Mutating a minibinder against a DUF86 domain-containing protein

The target is a DUF86 domain-containing protein from Micrococcales.

Target sequence: MSEDRSSPSEVVEALRRALAQCQHITGVGQSRFMSEDLDGQVLRLAGERLIITVQAALDDLSMPFLDANADLPFHLVRGMRNRLAHGYDDIDPAIVWATLAGRLPDFIVEVTRRLEVQS

Starting binder: SELGPGEQAEDDQRKKDDIILLFEFEFGDEDGLFYLPGPPPMIATRAEVEAMTLAELQEIKANLVEAIEEANQ

Structure prediction before any mutation:
Amino acid sequence: MSEDRSSPSEVVEALRRALAQCQHITGVGQSRFMSEDLDGQVLRLAGERLIITVQAALDDLSMPFLDANADLPFHLVRGMRNRLAHGYDDIDPAIVWATLAGRLPDFIVEVTRRLEVQS
Amino acid sequence: SELGPGEQAEDDQRKKDDIILLFEFEFGDEDGLFYLPGPPPMIATRAEVEAMTLAELQEIKANLVEAIEEANQ
């Protein structure tokens, strides 16, 4: 039985939720995210899961949309998700932090904006 | 500590690939150049980045984290 894809409006809602979560995580600051206590450990798990969740939403995008918006780095987000999903070797948590605090929020905003205009 | 030479080289390359993936996401743009933070700031092609040692890439990664923190304050 084939899987049903989320509609564009459902993808937008998932991306908005992920953006809010990303902003919440990065709002604690890099030092808190990297701390060795349980709070830091939980934040890093959440950050990794967030990247996976973003890719899951992107997996529901249509091929025409992806082709029309190939200037956006969809393949790099998939690359990061693949790294997080395949390793028993831990990725450097500084890389997870830099992704969440760097351009990932801007990427989410732009995909959301294009979805609302183009669909 | 139990990695053999081939396994250590593979592990080092994986760490480099992780950092390069981050650089592609944060710095990659239309002209295919990486505008890497300093000190000093540098402009590098992908081939030049791939030729860097793991230690060099880790230092640039640390500079990137610092730059992100400054931008977010």

All structures and binding effects here are computed, and would need confirming by experiment.

1. The first step applies R14E, D18E and E26W to helix 1 of the starting binder, our initial reference. R14 and D18 form salt bridges with target D89 and R83 respectively, while E26 lies against target G102 and hydrogen-bonds with R103. Predicted affinity falls sharply, and the variant cannot be placed reliably. An acid facing target D89 and a bulky ring replacing a hydrogen-bonding side chain are both plausible causes.

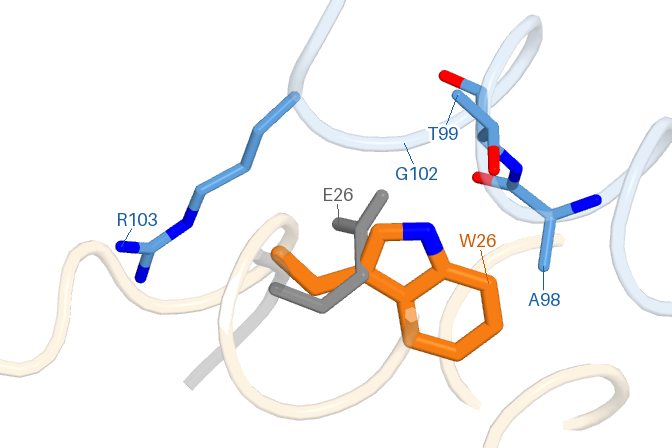
E26W overlaid on the reference pose near target A98, T99, G102 and R103, with the old side chain gray, the new one orange and target residues blue. In every panel, a dashed line is a polar contact in that particular model; some don't hold up in repeat predictions, and the text doesn't count them.

2. Next come D11E, E30P and K61L. D11, in helix 1, sits near the like-charged target D89, and loop residue E30 has no stable contact. K61, in helix 3, pairs with target D92 and touches I95. Predicted affinity rises, making this the reference. L61 gives up the salt bridge but meets target A94 and I95, while E11 and P30 make no lasting contact. Nonpolar packing may be worth more here than the ion pair, though eased repulsion or a stiffer loop could also contribute.

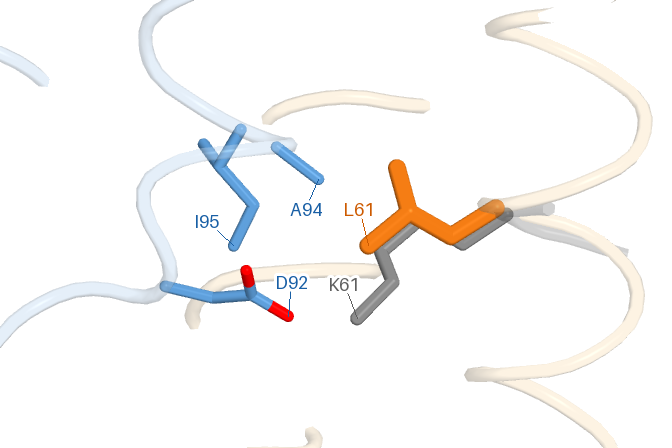
K61L beside target D92, A94 and I95.

3. D17N and F27L alter two helix 1 residues that have no steady contact with the target. Predicted affinity rises, and both mutations join the reference. Neither new side chain engages the target, and binder L64 loses a contact with target A98, so the contacts do not explain the gain.

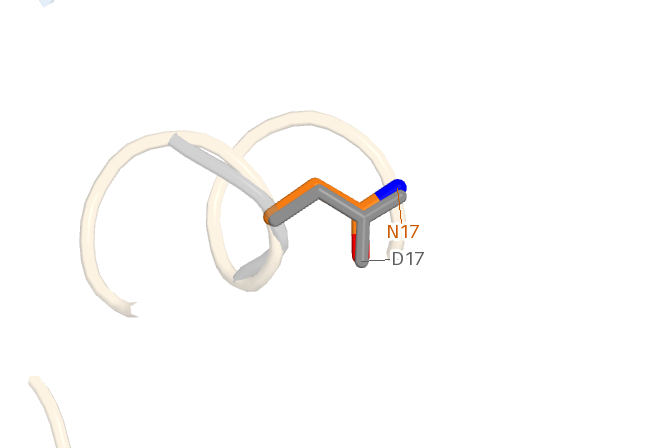
D17N, with no target residue near enough to draw.

4. This step combines D18N, E24F and E26Q in helix 1. D18 pairs with target R83, E24 rests against target L76, and E26 bonds with target R103. The result is a steep fall in predicted affinity, so the reference stays. N18 trades the salt bridge for a hydrogen bond, and F24 still touches target L76. Q26 bonds to the target R103 backbone, but its own backbone bond is gone. Losing the charge opposite target R83 is a likely cost, though not an isolated one.

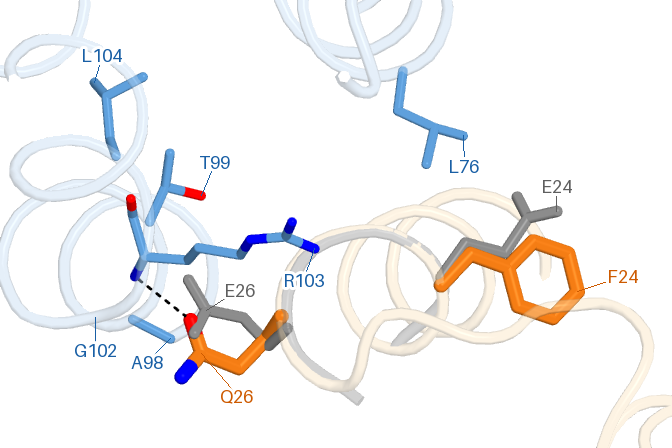
E26Q and E24F with target L76, G102, R103 and nearby residues.

5. E24D and F25N change neighbors in helix 1. E24 touches target L76, and the F25 ring nestles among target P73, L76, V77, M80, R103 and L104. Predicted affinity falls, and the pair is dropped. D24 loses its contact. N25 touches target L76 and makes backbone-mediated hydrogen bonds with it and R103, but these probably cannot repay the lost packing in a largely hydrophobic pocket.

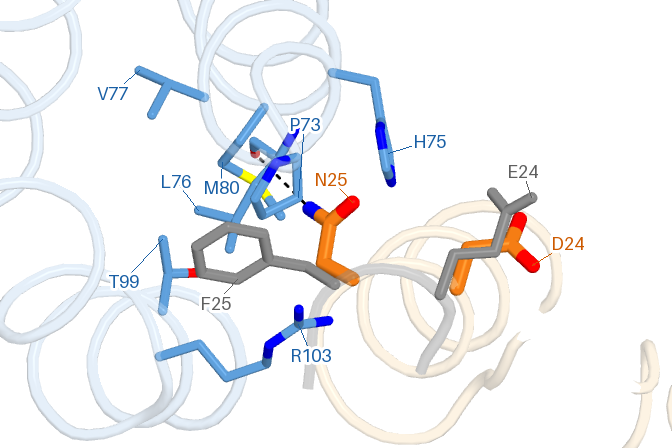
F25N and E24D with target P73, L76, V77, M80 and R103.

6. R14Y, I19F and I68Y introduce aromatic rings. R14 pairs with target D89, I19 in helix 1 grazes target I95, and I68 in helix 3 covers target A98, A101 and G102. Predicted affinity falls, leaving the reference unchanged. Y14 hydrogen-bonds to target D89 and leans on R83, and F19 reaches target I95, but Y68 loses target A98. Binder L61 and N72 also lose contacts, so the added bulk may unsettle helix 3, on top of the lost salt bridge.

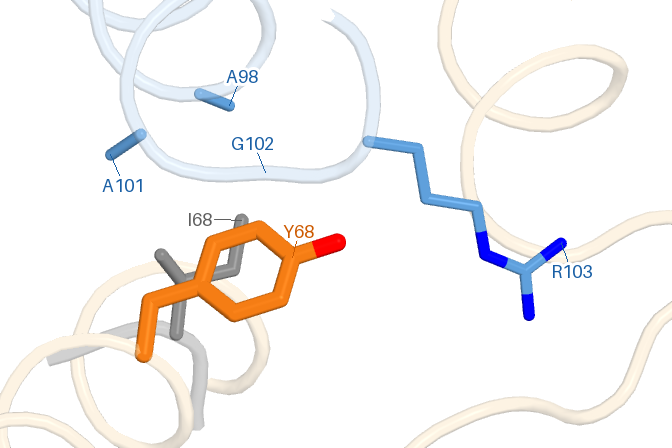
I68Y beside target A98, A101, G102 and R103.

7. Here L22F is paired with E26Q. L22, in helix 1, sits against target I95, A98 and T99, and E26 against target G102 and R103. Predicted affinity holds about level, and the reference is retained. F22 covers the same patch as leucine, while Q26 keeps the side-chain bond to the target R103 backbone. The charge at 26 therefore looks dispensable, which points to D18N or E24F as the trouble in step 4.

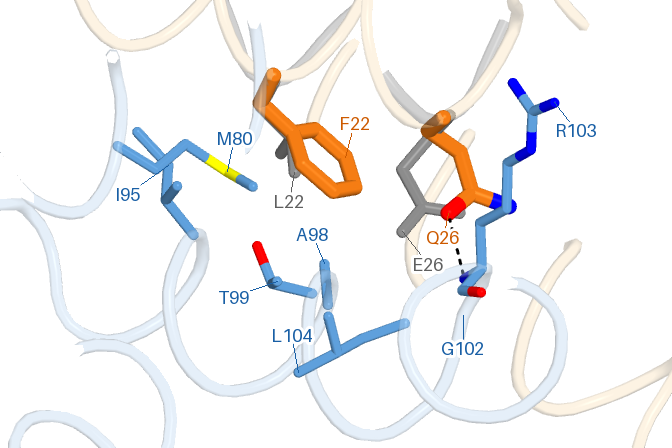
E26Q and L22F with target I95, A98, T99, G102 and R103.

8. D18A and E69F replace two acids. D18 pairs with target R83, and E69, in helix 3, lies against target W97 and hydrogen-bonds to it. Predicted affinity falls a long way, and neither is kept. A18 only brushes target R83 and I95, F69 finds no steady partner, and binder R14 loses its bridge to target D89. Both sites seem to want polar partners, though their shares of the loss are unknown.

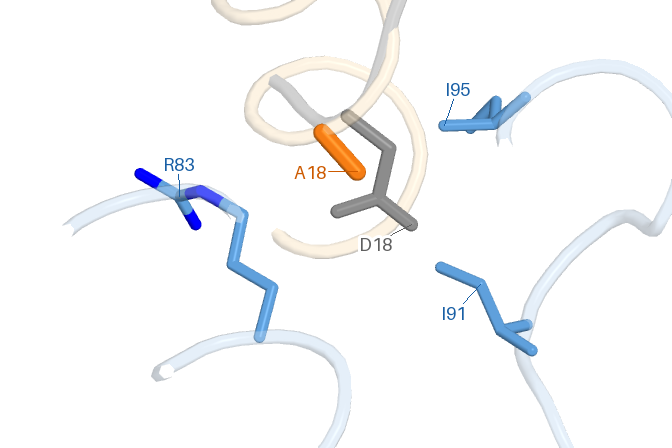
D18A near target R83, I91 and I95.

9. F25I and E26L put aliphatic side chains where F25 fills the pocket around target L76, V77 and L104 and E26 bonds with target R103. There is a large fall in predicted affinity, with no dependable binding mode, and the variant is discarded. Isoleucine probably cannot fill the space of a flat ring, and a leucine side chain cannot hydrogen-bond.

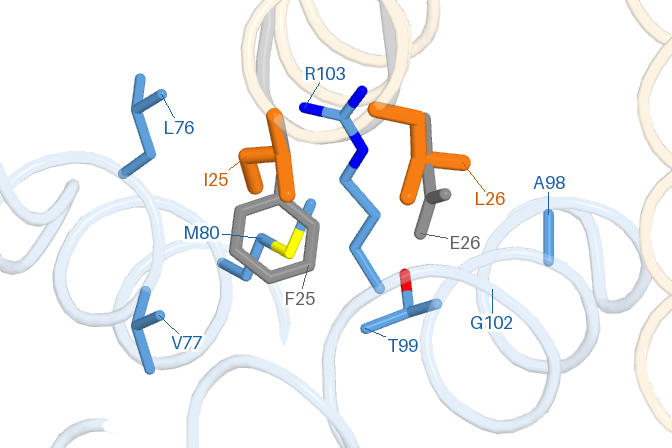
F25I and E26L overlaid on the reference pose, with target L76, V77, M80, G102 and R103.

10. L22M and F25E alter the helix 1 residues that meet target I95, A98 and T99 and the pocket by target V77, respectively. Predicted affinity falls steeply, and the reference stands. The modelled complex is too uncertain to read contacts from. Burying a carboxylate among nonpolar side chains is costly, so F25E is the likelier culprit.

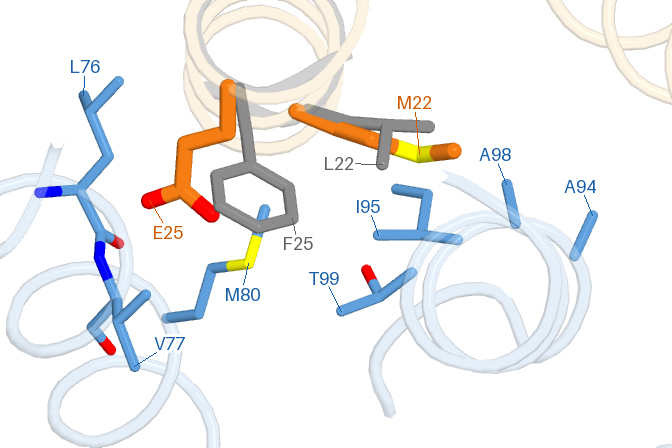
F25E and L22M overlaid on the reference pose, with target L76, V77, M80, I95 and A98.

11. Now D18S, L22E and L61M are tried together. D18 pairs with target R83, while L22 and L61 both touch target I95, from helices 1 and 3. Predicted affinity falls far below the reference, which stays. No trustworthy pose emerges, plausibly because a salt bridge is removed just as a charge lands on a hydrophobic patch. That says little about methionine at 61.

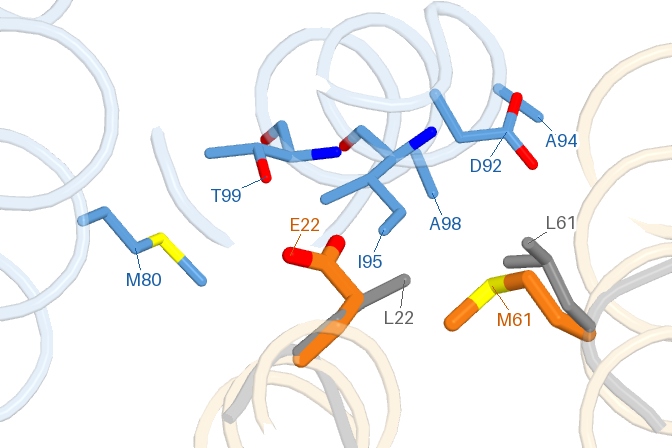
L22E and L61M overlaid on the reference pose, with target A94, I95, A98 and T99.

12. The mutations are F25W, I68Y and E69L. F25 occupies its pocket, I68 covers target A98, A101 and G102, and E69 bonds to target W97. Predicted affinity falls sharply, and none is carried forward. W25 reaches target F107 but loses M80, Y68 keeps the isoleucine's partners, and L69 leaves target W97 for Q30. Binder N72 also loses its bond to the target A101 backbone. The larger rings may disturb the fit, and the lost hydrogen bonds probably add to the cost.

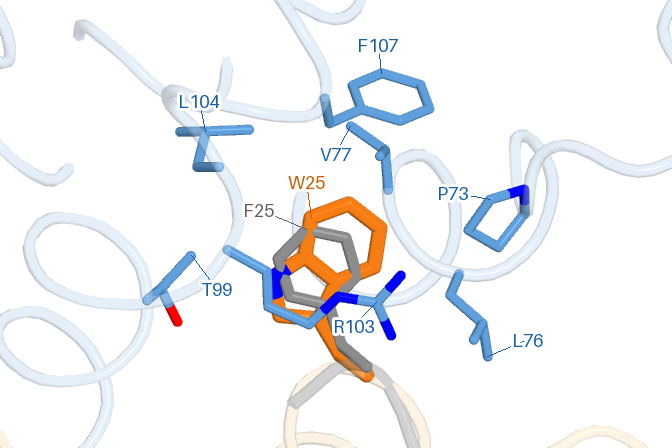
F25W among target P73, L76, V77, L104 and F107.

13. E26V, G28Q and L61F come next. E26 bonds with target R103, which loop residue G28 only skims, and L61 meets target A94 and I95. The fall in predicted affinity is large, and the reference is unchanged. With the pose uncertain, the cause could be the missing polar group at 26, lost glycine flexibility at 28 or crowding at 61.

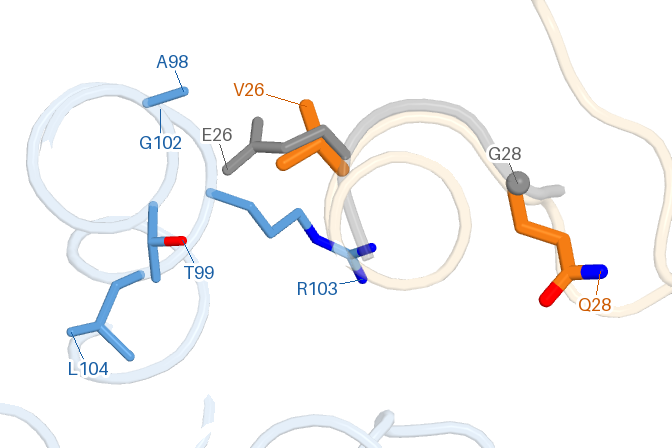
E26V and G28Q near target A98, T99, G102, R103 and L104.

14. L21D and E26R both change charge in helix 1. L21 lies across target L76, G79 and M80, and E26 adjoins target R103. Predicted affinity falls heavily, no convincing complex is found, and both are set aside. Aspartate is probably a poor match for that nonpolar surface, while arginine would bring a like charge close to target R103.

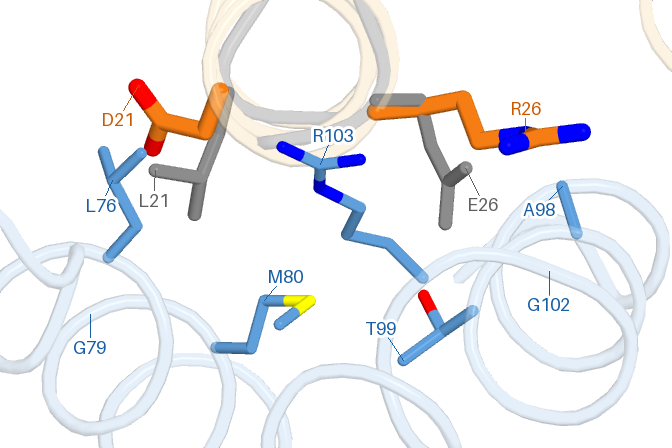
E26R and L21D with target L76, G79, M80, G102 and R103.

15. This step pairs L22W with N72G. L22 touches target I95, A98 and T99, and N72, at the end of helix 3, hydrogen-bonds to the target A101 backbone. Predicted affinity falls markedly, so the reference remains. W22 keeps the leucine's partners and adds a bond to the target A98 backbone. However, G72 makes no steady contact, and binder L61 and V65 lose theirs. Helix 3 may be wedged away by the tryptophan, loosened by the glycine, or both.

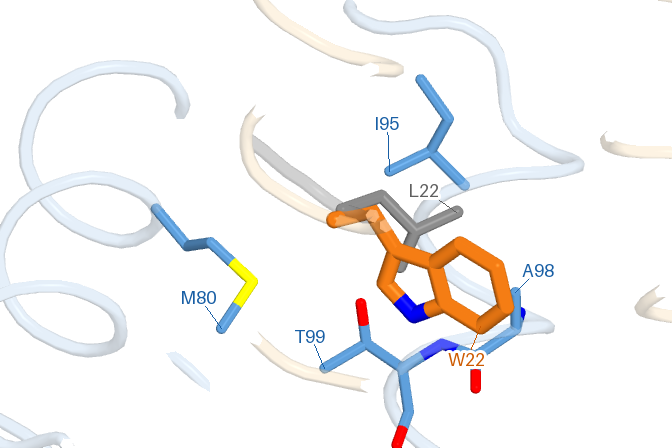
L22W with target M80, I95, A98 and T99.

16. E24V and F25Y revisit the residue resting on target L76 and the ring in the adjoining pocket. Predicted affinity falls steeply, and the variant is dropped. V24 hardly reaches target L76. Y25 retains target L76 and V77, gains T99 and a backbone bond to R103, but loses P73, M80 and L104. The R14 salt bridge also disappears. The hydroxyl may keep the ring from seating properly, although E24V could share the blame.

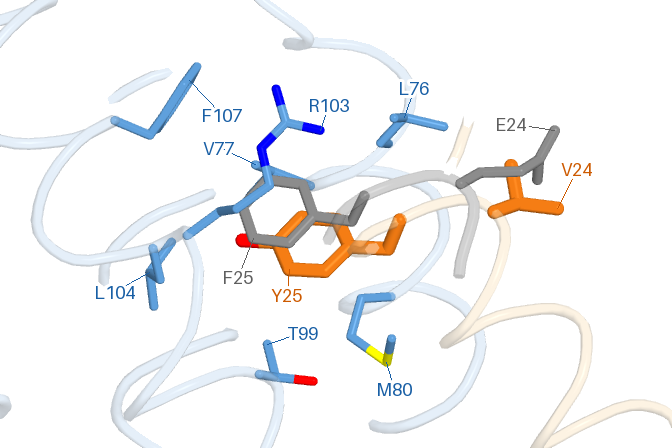
F25Y and E24V with target L76, V77, M80, T99 and L104.

17. R14V and L61A shorten the side chains that pair with target D89 and cover target A94 and I95, respectively. A large fall in predicted affinity follows, and the reference holds. V14 only grazes target R83, and A61 has no stable contact. The likely reason is that a salt bridge and a hydrophobic contact go with nothing to replace them.

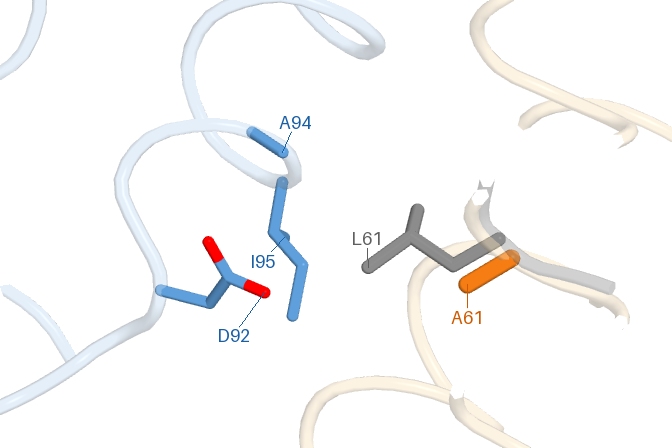
L61A near target D92, A94 and I95.

18. R14N, L22V and E24D trim helix 1 where it meets target D89, the I95/A98/T99 patch and L76, respectively. Predicted affinity falls sharply, and these mutations are not kept. The binder shifts on the target: N14 makes only a glancing contact with target R83, V22 touches target M80 and I95 but loses A98 and T99, and D24 stays on target L76. The shorter side chains probably cannot hold the helix in its earlier position.

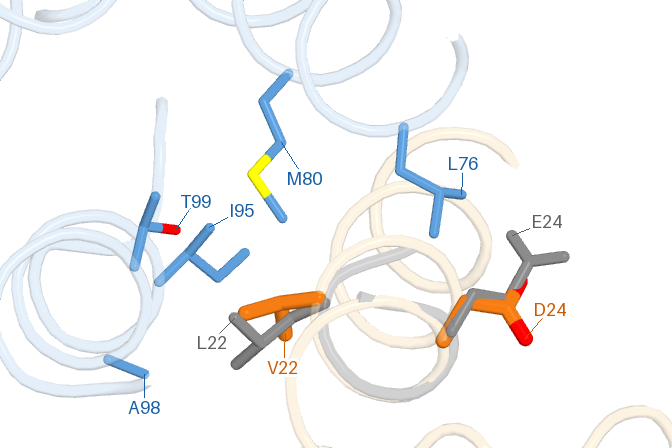
L22V and E24D with target L76, M80, I95, A98 and T99.

The best design overall is the one from step 3, carrying D11E, D17N, F27L, E30P and K61L. Its predicted affinity is far above that of the start, and its interface is modelled with confidence.

Final binder: SELGPGEQAEEDQRKKNDIILLFEFELGDPDGLFYLPGPPPMIATRAEVEAMTLAELQEILANLVEAIEEANQ

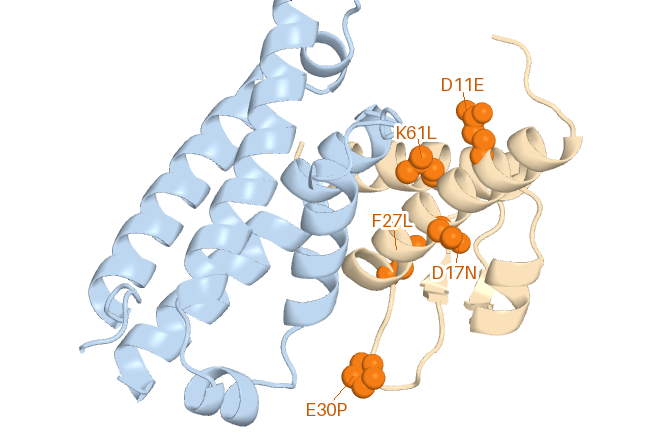
The final complex, with the target pale blue, the binder pale orange and side chains that differ from the start as orange spheres.

So what does this target want? Since mutations always came in groups, preferences at single positions are inferences. On binder helix 1, the predictions favor phenylalanine at 25 in the pocket around target L76, V77, M80 and L104, supported by leucine at 21 and leucine, or perhaps phenylalanine, at 22. They also favor arginine at 14 opposite target D89, aspartate at 18 opposite target R83, and glutamate or possibly glutamine at 26 to bond with the target R103 backbone. No variant replacing binder E24, beside target L76, does as well as the reference.

On binder helix 3, the predictions favor leucine at 61 against target A94 and I95, valine at 65 by target Q30, and isoleucine at 68 over target A98, A101 and G102. Polar E69 and N72 supply hydrogen bonds to target W97 and the A101 backbone. The predictions argue against acids at binder positions 21, 22 and 25, breaking either helix 1 salt bridge, nonpolar or positive side chains at 26, and assuming that a bigger ring will fit better.